Biochemist: The starting design is an antibody Fv against bacterial inosine-5'-monophosphate dehydrogenase.

Target sequence: MHVSEIMTRDVHLVTPNDSIRDVARQMAENDIGFLPVEDHDRLVGMVTDRDIVVRGVADGLDPQAKVRDVMTTDVKYCFEDEEVDDVARNMGDIQVRRLPVVNRDKRLVGIVSLADAAREQPAAAGTGLKGVTMPGGEHNQSERH

Starting design: VH: QVQLQESGPGLVKPSETLSLTCTVSGFPVNEYEWHWVRQAPGKGLEWLGVINSRGRTYYNTPFTSRLTISVDTSKNQFSLKLSSVTAADTAVYYCARLAEYDPTHWGQGTLVTVSS VL: EIVLTQSPDFQSVTPKEKVTITCRASQSVGSNLHWYQQKPDQSPKLLIKHASTLVSGIPSRFSGSGSGTDFTLTINSLEAEDAATYYCQQTLLTPPTFGQGTKLEIK

Predicted starting complex, target first:
Amino acid sequence: MHVSEIMTRDVHLVTPNDSIRDVARQMAENDIGFLPVEDHDRLVGMVTDRDIVVRGVADGLDPQAKVRDVMTTDVKYCFEDEEVDDVARNMGDIQVRRLPVVNRDKRLVGIVSLADAAREQPAAAGTGLKGVTMPGGEHNQSERH
Amino acid sequence: QVQLQESGPGLVKPSETLSLTCTVSGFPVNEYEWHWVRQAPGKGLEWLGVINSRGRTYYNTPFTSRLTISVDTSKNQFSLKLSSVTAADTAVYYCARLAEYDPTHWGQGTLVTVSS
Amino acid sequence: EIVLTQSPDFQSVTPKEKVTITCRASQSVGSNLHWYQQKPDQSPKLLIKHASTLVSGIPSRFSGSGSGTDFTLTINSLEAEDAATYYCQQTLLTPPTFGQGTKLEIK
Repeated sequence: MHVSEIMTRDVHLVTPNDSIRDVARQMAENDIGFLPVEDHDRLVGMVTDRDIVVRGVADGLDPQAKVRDVMTTDVKYCFEDEEVDDVARNMGDIQVRRLPVVNRDKRLVGIVSLADAAREQPAAAGTGLKGVTMPGGEHNQSERH
Repeated sequence: QVQLQESGPGLVKPSETLSLTCTVSGFPVNEYEWHWVRQAPGKGLEWLGVINSRGRTYYNTPFTSRLTISVDTSKNQFSLKLSSVTAADTAVYYCARLAEYDPTHWGQGTLVTVSS
Repeated sequence: EIVLTQSPDFQSVTPKEKVTITCRASQSVGSNLHWYQQKPDQSPKLLIKHASTLVSGIPSRFSGSGSGTDFTLTINSLEAEDAATYYCQQTLLTPPTFGQGTKLEIK
């Protein structure tokens, strides 16, 4: 079973040039704590409410500062044609509950959650959930086999 | 297995349009991103632009007024047109698939000389 | 646009010696920096992706390191076949940009 079969396709996006104020407003209005960052149709980062607080507000950036100034650029992701089992295990290894899904051109095509993986592969999701609660881990750059 | 082959005239007169075609083997041209990169003799690599699978194009800033990249799905090709050329446009032109997450694929390159 | 500056522009090196080439970005690119080798009359060949990941089929004498703004390509025991021009490339933001190149000669 491929990730593309279970992923959420309708994803809110921001750009590196959006202000952290507008992104925070979007997070508040849509009740979301993270947003993928896309530049010229390519996934280039992720921004979280924590990023805005810790890298923005804590560093004295004003609300007009750009997403690129606070975003995480070593984005963890999976490919749409990966197996759900492998992705669920990788989510534990990289300690994330949600993972951007890209095609081989790095275009964002969806988001997969550990919850979606748990409905299909309970054993793999259990391993992944344990990893998400622990610090650290390598950046996931999955390759097609 | 992606294979890329550039074709087109090797000599173009100043003020005319440079036109190149890249023939793609192995993958449907309208399902992936395709790039053009050039290299003037003895100089470095210069990215020109990209066409993505939705048909959108993004051009490097110096070329936005002169560059057109397009796709012909019936021939499985994508193309470059660079208008109003000068001697500064003399270069080897590469078509490429520059996917970060797959092996990169480059054509062998074709030299285009701009001269009278 | 993100400018990449390589150092040195040119280096003449004896076989079996260690070679270090640097690339500095005008702003942070995280790990979105890649290294290419180009021999005369050939297309560029990817050596290192994402700062430090060796591409399959590339000899293990090549390695990459760095993150953010400062990156290094290392060739631990230079072979005669390594005579080439080397380029760094960033892919964090469009336009993707290349360093100016570093030419290595063997002597």

How does it sit?

Structural biologist: All structures and binding effects here come from prediction rather than measurement. Numbering runs sequentially along each chain. Heavy N52, R56 and Y58 gather around target D41, while heavy E33 and R97 meet target D105. Heavy E100 forms salt bridges with target R42 and K106, and heavy Y101 lies against target Y77 and F79. Light residues 91 to 94 add packing and backbone hydrogen bonds, the latter to target D39 and R42.

Biochemist: What does the first trial, heavy E33K, do?

Structural biologist: The glutamate rests against target D105 and makes a backbone hydrogen bond to it, despite their like charges. Lysine is strongly disfavored by the calculation, and no reliable pose emerges. Target R42 is also nearby, so a positive charge may be less welcome than D105 alone suggests.

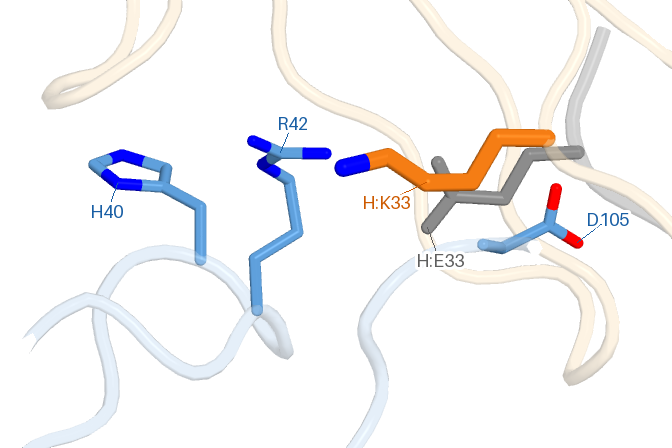
Heavy E33K is overlaid on the earlier pose, with the old side chain gray, the new one orange, and target H40, R42 and D105 blue. Each close-up shows one of several predicted models, with close polar atoms joined by dashes; the text follows the consensus of the predictions, so the two can differ.

Biochemist: What about light N32H with light T94S?

Structural biologist: Light N32 grazes target T73 and K106; light T94 touches target H40 and makes a backbone hydrogen bond to target D39. The pair is disfavored. With no dependable pose, neither mutation can be singled out.

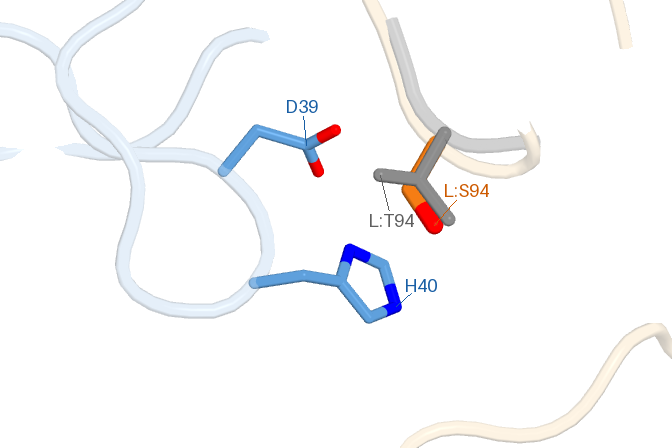
Light T94S is shown with target D39 and H40.

Biochemist: And heavy Y101D with light T53K?

Structural biologist: The tyrosine contacts target Y77, F79 and K106, hydrogen bonding to the last, while the threonine has no steady partner. The calculation favors this pair, making it the best design so far. Heavy D101 still meets both target rings and hydrogen bonds to Y77, and light K53 forms a salt bridge with target E143. Either new interaction could explain the gain.

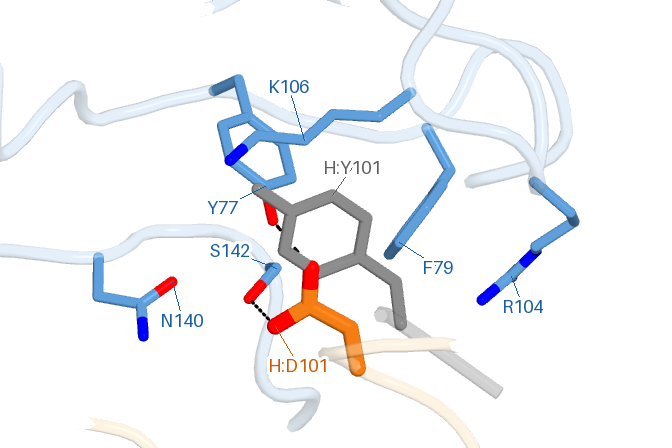
Heavy Y101D appears among target Y77, F79, R104 and K106.

Biochemist: From there, how do heavy R97E and D101H fare?

Structural biologist: Heavy R97 has a salt bridge to target D105, and heavy D101 has its bond to target Y77. The combination is heavily disfavored and cannot be placed with confidence. Turning an attraction to target D105 into a repulsion is a plausible cause, though the histidine may contribute.

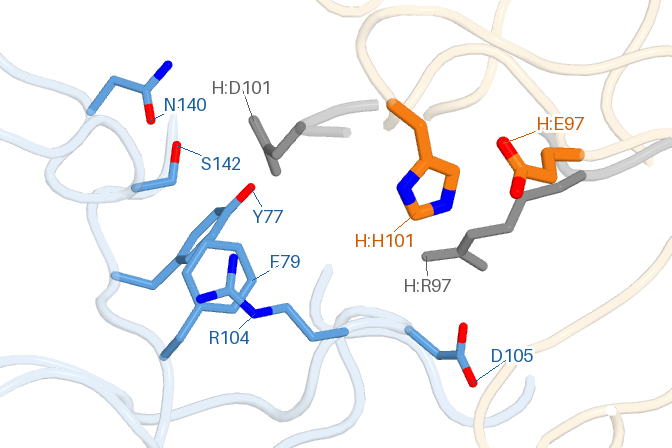
Heavy R97E and D101H are overlaid on the earlier pose near target Y77, F79 and D105.

Biochemist: What happens with heavy E31P and light L92D?

Structural biologist: Heavy E31 only brushes target D105, whereas light L92 nestles against target V44 and T73. This variant is strongly disfavored, with its placement uncertain. Aspartate may suit that partly nonpolar patch poorly, or proline may distort the heavy loop.

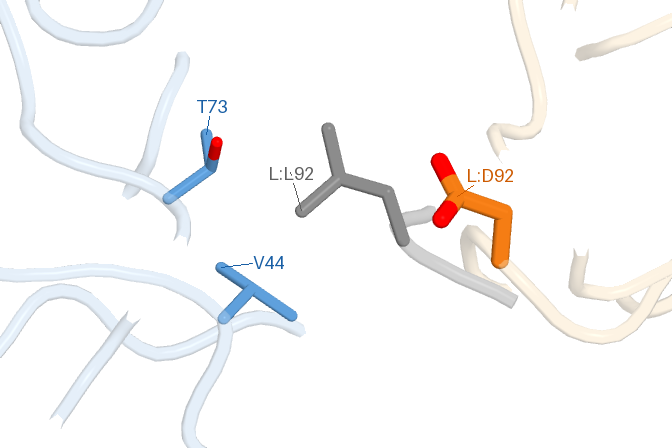
Light L92D is shown beside target V44 and T73.

Biochemist: And heavy Y58T alone?

Structural biologist: The tyrosine lies against target H40 and D41 and hydrogen bonds to D41. Threonine is disfavored by the calculation. It keeps only the contact with target H40, probably because it is too short to reach the aspartate.

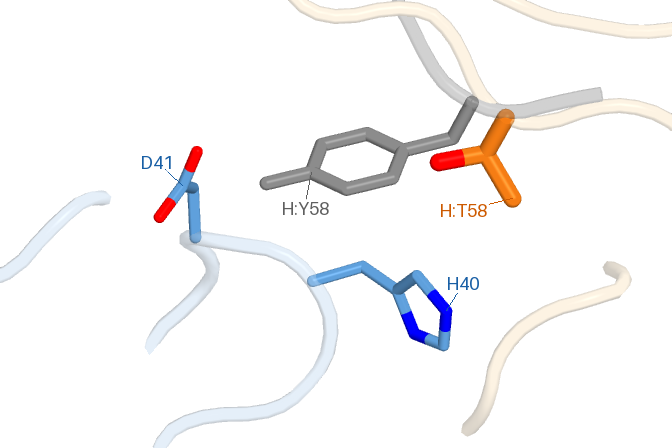
Heavy Y58T appears with target H40 and D41.

Biochemist: How about heavy S53H with heavy E100Y?

Structural biologist: The serine skims target N103 and D105; the glutamate pairs with target R42 and K106. The calculation disfavors the change. Heavy H53 finds no steady partner, and heavy Y100 merely leans on target R42. The lost salt bridges may outweigh a new hydrogen bond from light Q27 to target R68.

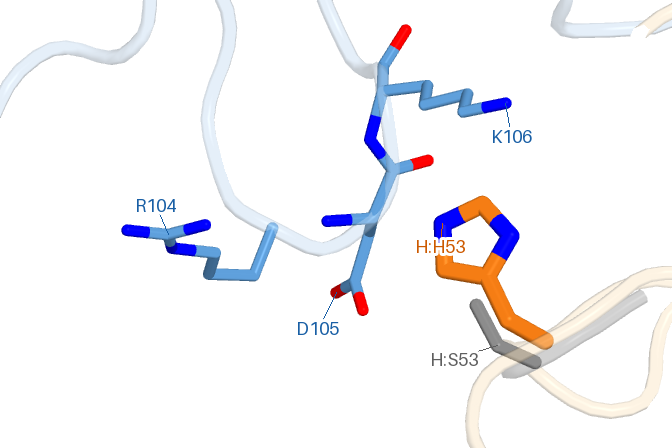
Heavy S53H is shown near target R104, D105 and K106, with the old binder overlaid on the new pose.

Biochemist: What does heavy S53Y do by itself?

Structural biologist: It replaces that same lightly engaged serine, and it is disfavored. The tyrosine touches and hydrogen bonds to target R107, but packing is lost between heavy Y32 and target R104, heavy R54 and target R107, and heavy R56 and target D41. Its bulk seems to unsettle its neighbors.

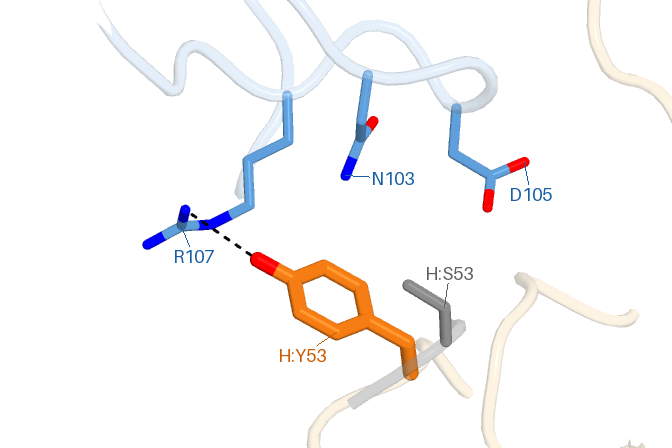
Heavy S53Y appears with target N103, D105 and R107.

Biochemist: And heavy R54K with heavy G55R?

Structural biologist: Heavy R54 sits against the similarly charged target R107, and heavy G55 has no stable contact. This pair is favored and joins the best design so far. Heavy K54 keeps the same contact, heavy R55 finds no steady partner, and heavy S53 gains a hydrogen bond to target R107. The loop may settle differently, though neither mutation can take sole credit.

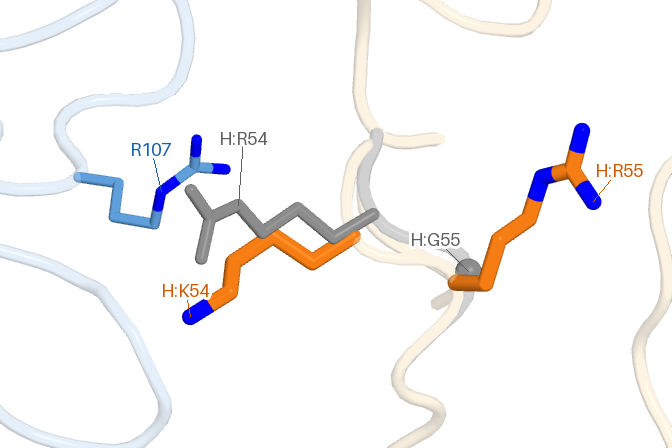
Heavy R54K and G55R are shown with target R107.

Biochemist: What comes of heavy D101F?

Structural biologist: The aspartate contacts target Y77 and F79, hydrogen bonding to Y77. Phenylalanine is disfavored. It touches both rings plus target R104 and K106, and light N32 gains a hydrogen bond to target K106. Broader packing apparently fails to replace the aspartate's hydrogen bond or its charge near those basic residues.

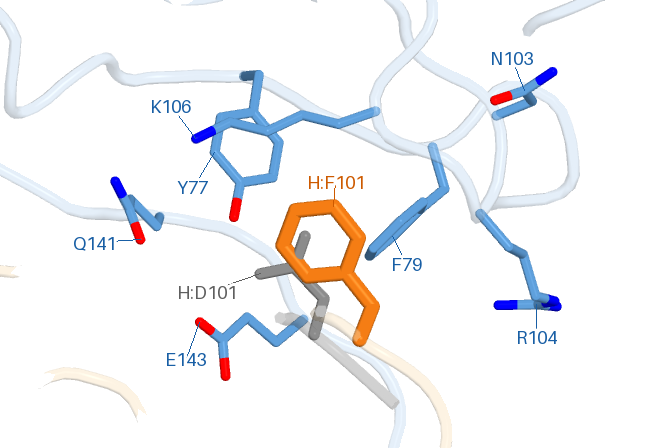
Heavy D101F appears among target Y77, F79, R104 and K106.

Biochemist: How does heavy E33K behave in this background?

Structural biologist: The glutamate still has its packing and backbone bond with target D105. Once more the calculation strongly disfavors lysine and gives no trustworthy pose, suggesting that the problem is local to this site.

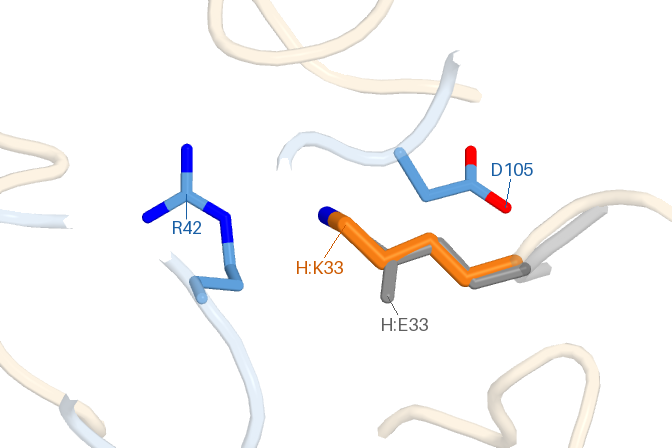
Heavy E33K is overlaid on the earlier pose beside target R42 and D105.

Biochemist: What about heavy R56Y with heavy Y58Q?

Structural biologist: Both original residues hold target D41, arginine by a salt bridge and tyrosine by a hydrogen bond. Replacing them is sharply disfavored. The pose is unresolved, but removing two partners of one aspartate is a likely cost.

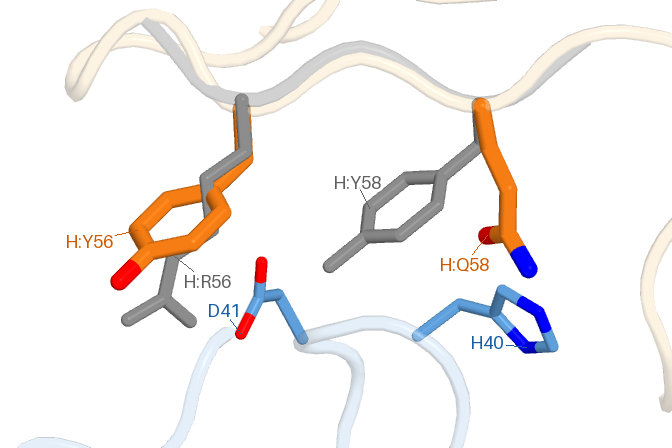
Heavy R56Y and Y58Q are overlaid on the earlier pose near target H40 and D41.

Biochemist: And heavy Y58W with light L92W?

Structural biologist: The tyrosine covers target H40 and D41, and the leucine covers target V44 and T73. The double tryptophan is disfavored by a wide margin, with no convincing placement. Either ring may be too large for its site.

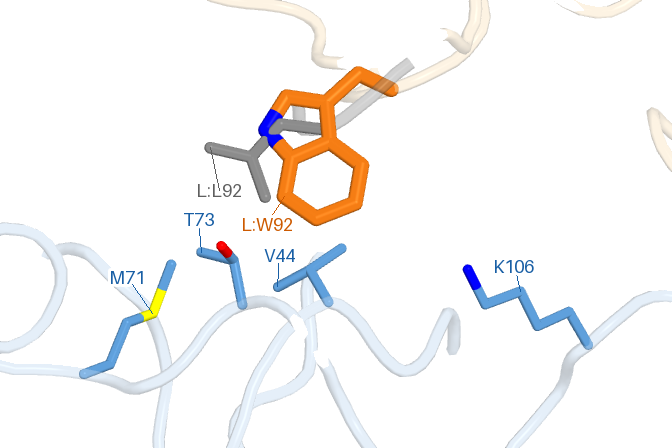
Light L92W is shown with target V44, M71, T73 and K106.

Biochemist: How do heavy Y58K and light K53G fare?

Structural biologist: Heavy Y58 has those same contacts, while light K53 now only grazes target S142, E143 and H145. The calculation strongly disfavors the pair and leaves the pose in doubt. Losing the tyrosine again seems costly, although the glycine could matter too.

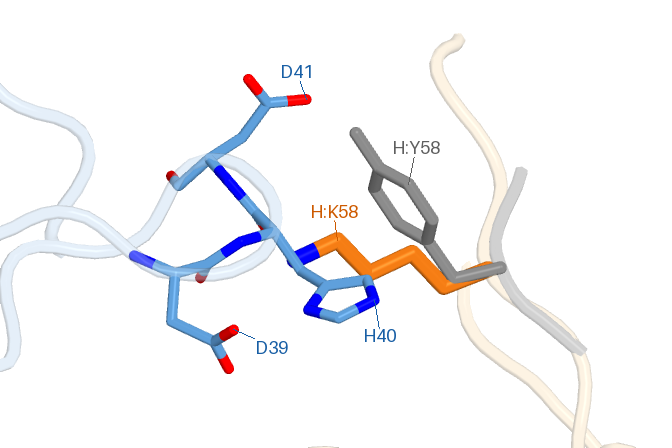
Heavy Y58K is overlaid on the earlier pose near target D39, H40 and D41.

Biochemist: What does heavy E33D do?

Structural biologist: It shortens the glutamate that touches target D105 and bonds to it through the backbone. Aspartate is favored by the calculation and enters the best design so far. The contacts are unchanged, so they do not explain the gain. Perhaps a shorter acid fits more easily while keeping negative charge near target R42.

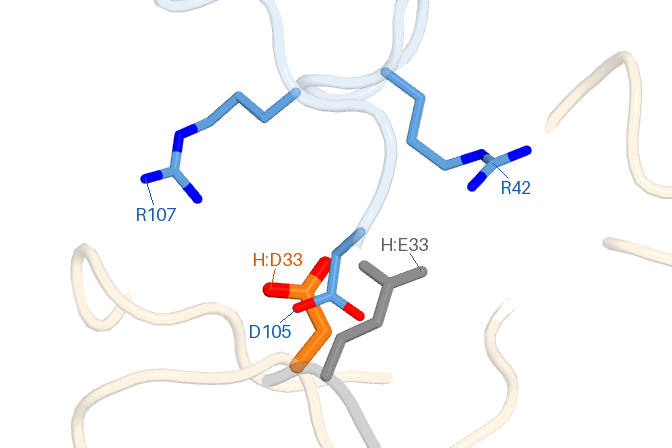
Heavy E33D appears with target R42, D105 and R107.

Biochemist: And heavy D33I?

Structural biologist: The aspartate has that packing and backbone bond with target D105. Isoleucine is strongly disfavored. It still touches target D105, but loses the bond, and the pose shifts. Heavy S53 switches its hydrogen bonding from target R107 to D105, and heavy R56 approaches the like charge of target R107. Heavy N52 loses its bond to target D41, and heavy R97 its salt bridge to target D105. An acid here may therefore help align the wider interface.

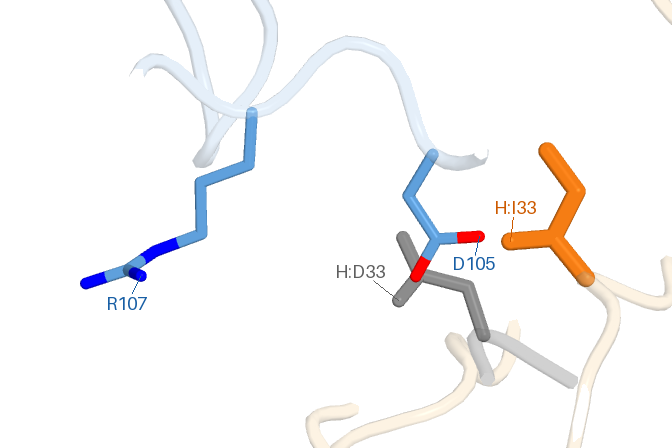
Heavy D33I is shown beside target D105 and R107.

Biochemist: What about heavy R56Y with heavy D101M?

Structural biologist: The arginine pairs with target D41, and the aspartate meets target Y77 and F79. This variant is disfavored. It adopts a different pose, with heavy Y56 lacking a steady contact and heavy M101 against target V11, L13, L108 and V109. Removing two polar anchors may let a nonpolar patch compete.

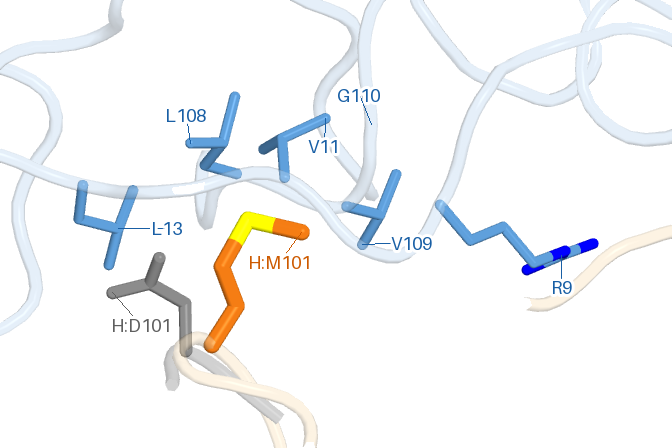
Heavy D101M is shown near target V11, L13, L108 and V109, with the old binder overlaid on the new pose.

Biochemist: Which design comes out best overall?

Structural biologist: The one carrying heavy E33D, R54K, G55R and Y101D with light T53K. The calculation strongly favors it over the start, although confidence in its predicted interface is only moderate.

Final design: VH: QVQLQESGPGLVKPSETLSLTCTVSGFPVNEYDWHWVRQAPGKGLEWLGVINSKRRTYYNTPFTSRLTISVDTSKNQFSLKLSSVTAADTAVYYCARLAEDDPTHWGQGTLVTVSS VL: EIVLTQSPDFQSVTPKEKVTITCRASQSVGSNLHWYQQKPDQSPKLLIKHASKLVSGIPSRFSGSGSGTDFTLTINSLEAEDAATYYCQQTLLTPPTFGQGTKLEIK

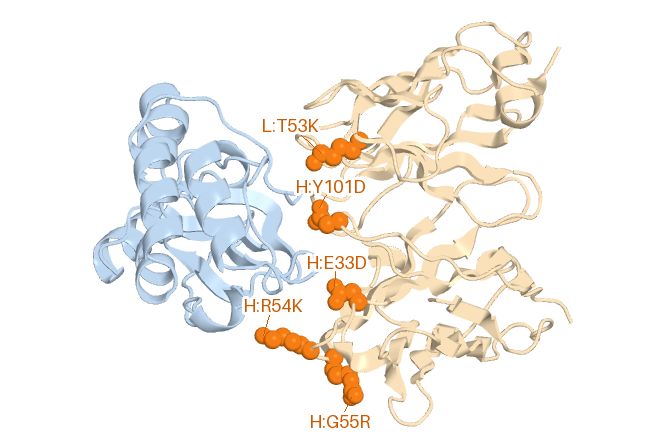
The final complex shows the target in pale blue, the binder in pale orange, and side chains that differ from the start as orange spheres.

Biochemist: So what does this target want from a binder?

Structural biologist: The predictions favor matching its mixed charges site by site. Target D41 takes hydrogen bonds from heavy N52 and Y58 and a salt bridge from heavy R56, while target D105 pairs with heavy R97. Acids serve the basic residues: heavy E100 for target R42 and K106, and heavy D102 for target R104. On the light chain, S31, N32, T91 and T94 supply hydrogen bonds, and L92 and L93 provide nonpolar packing.

Single mutations give the clearest preferences: a short acid at heavy 33, a small serine over tyrosine at heavy 53, tyrosine over threonine at heavy 58, and aspartate over phenylalanine at heavy 101. Paired mutations argue, less directly, for preserving the salt bridges and the leucine at light 92. The predictions favor avoiding lysine or isoleucine at heavy 33, and avoiding bulk that adds packing at the expense of existing contacts.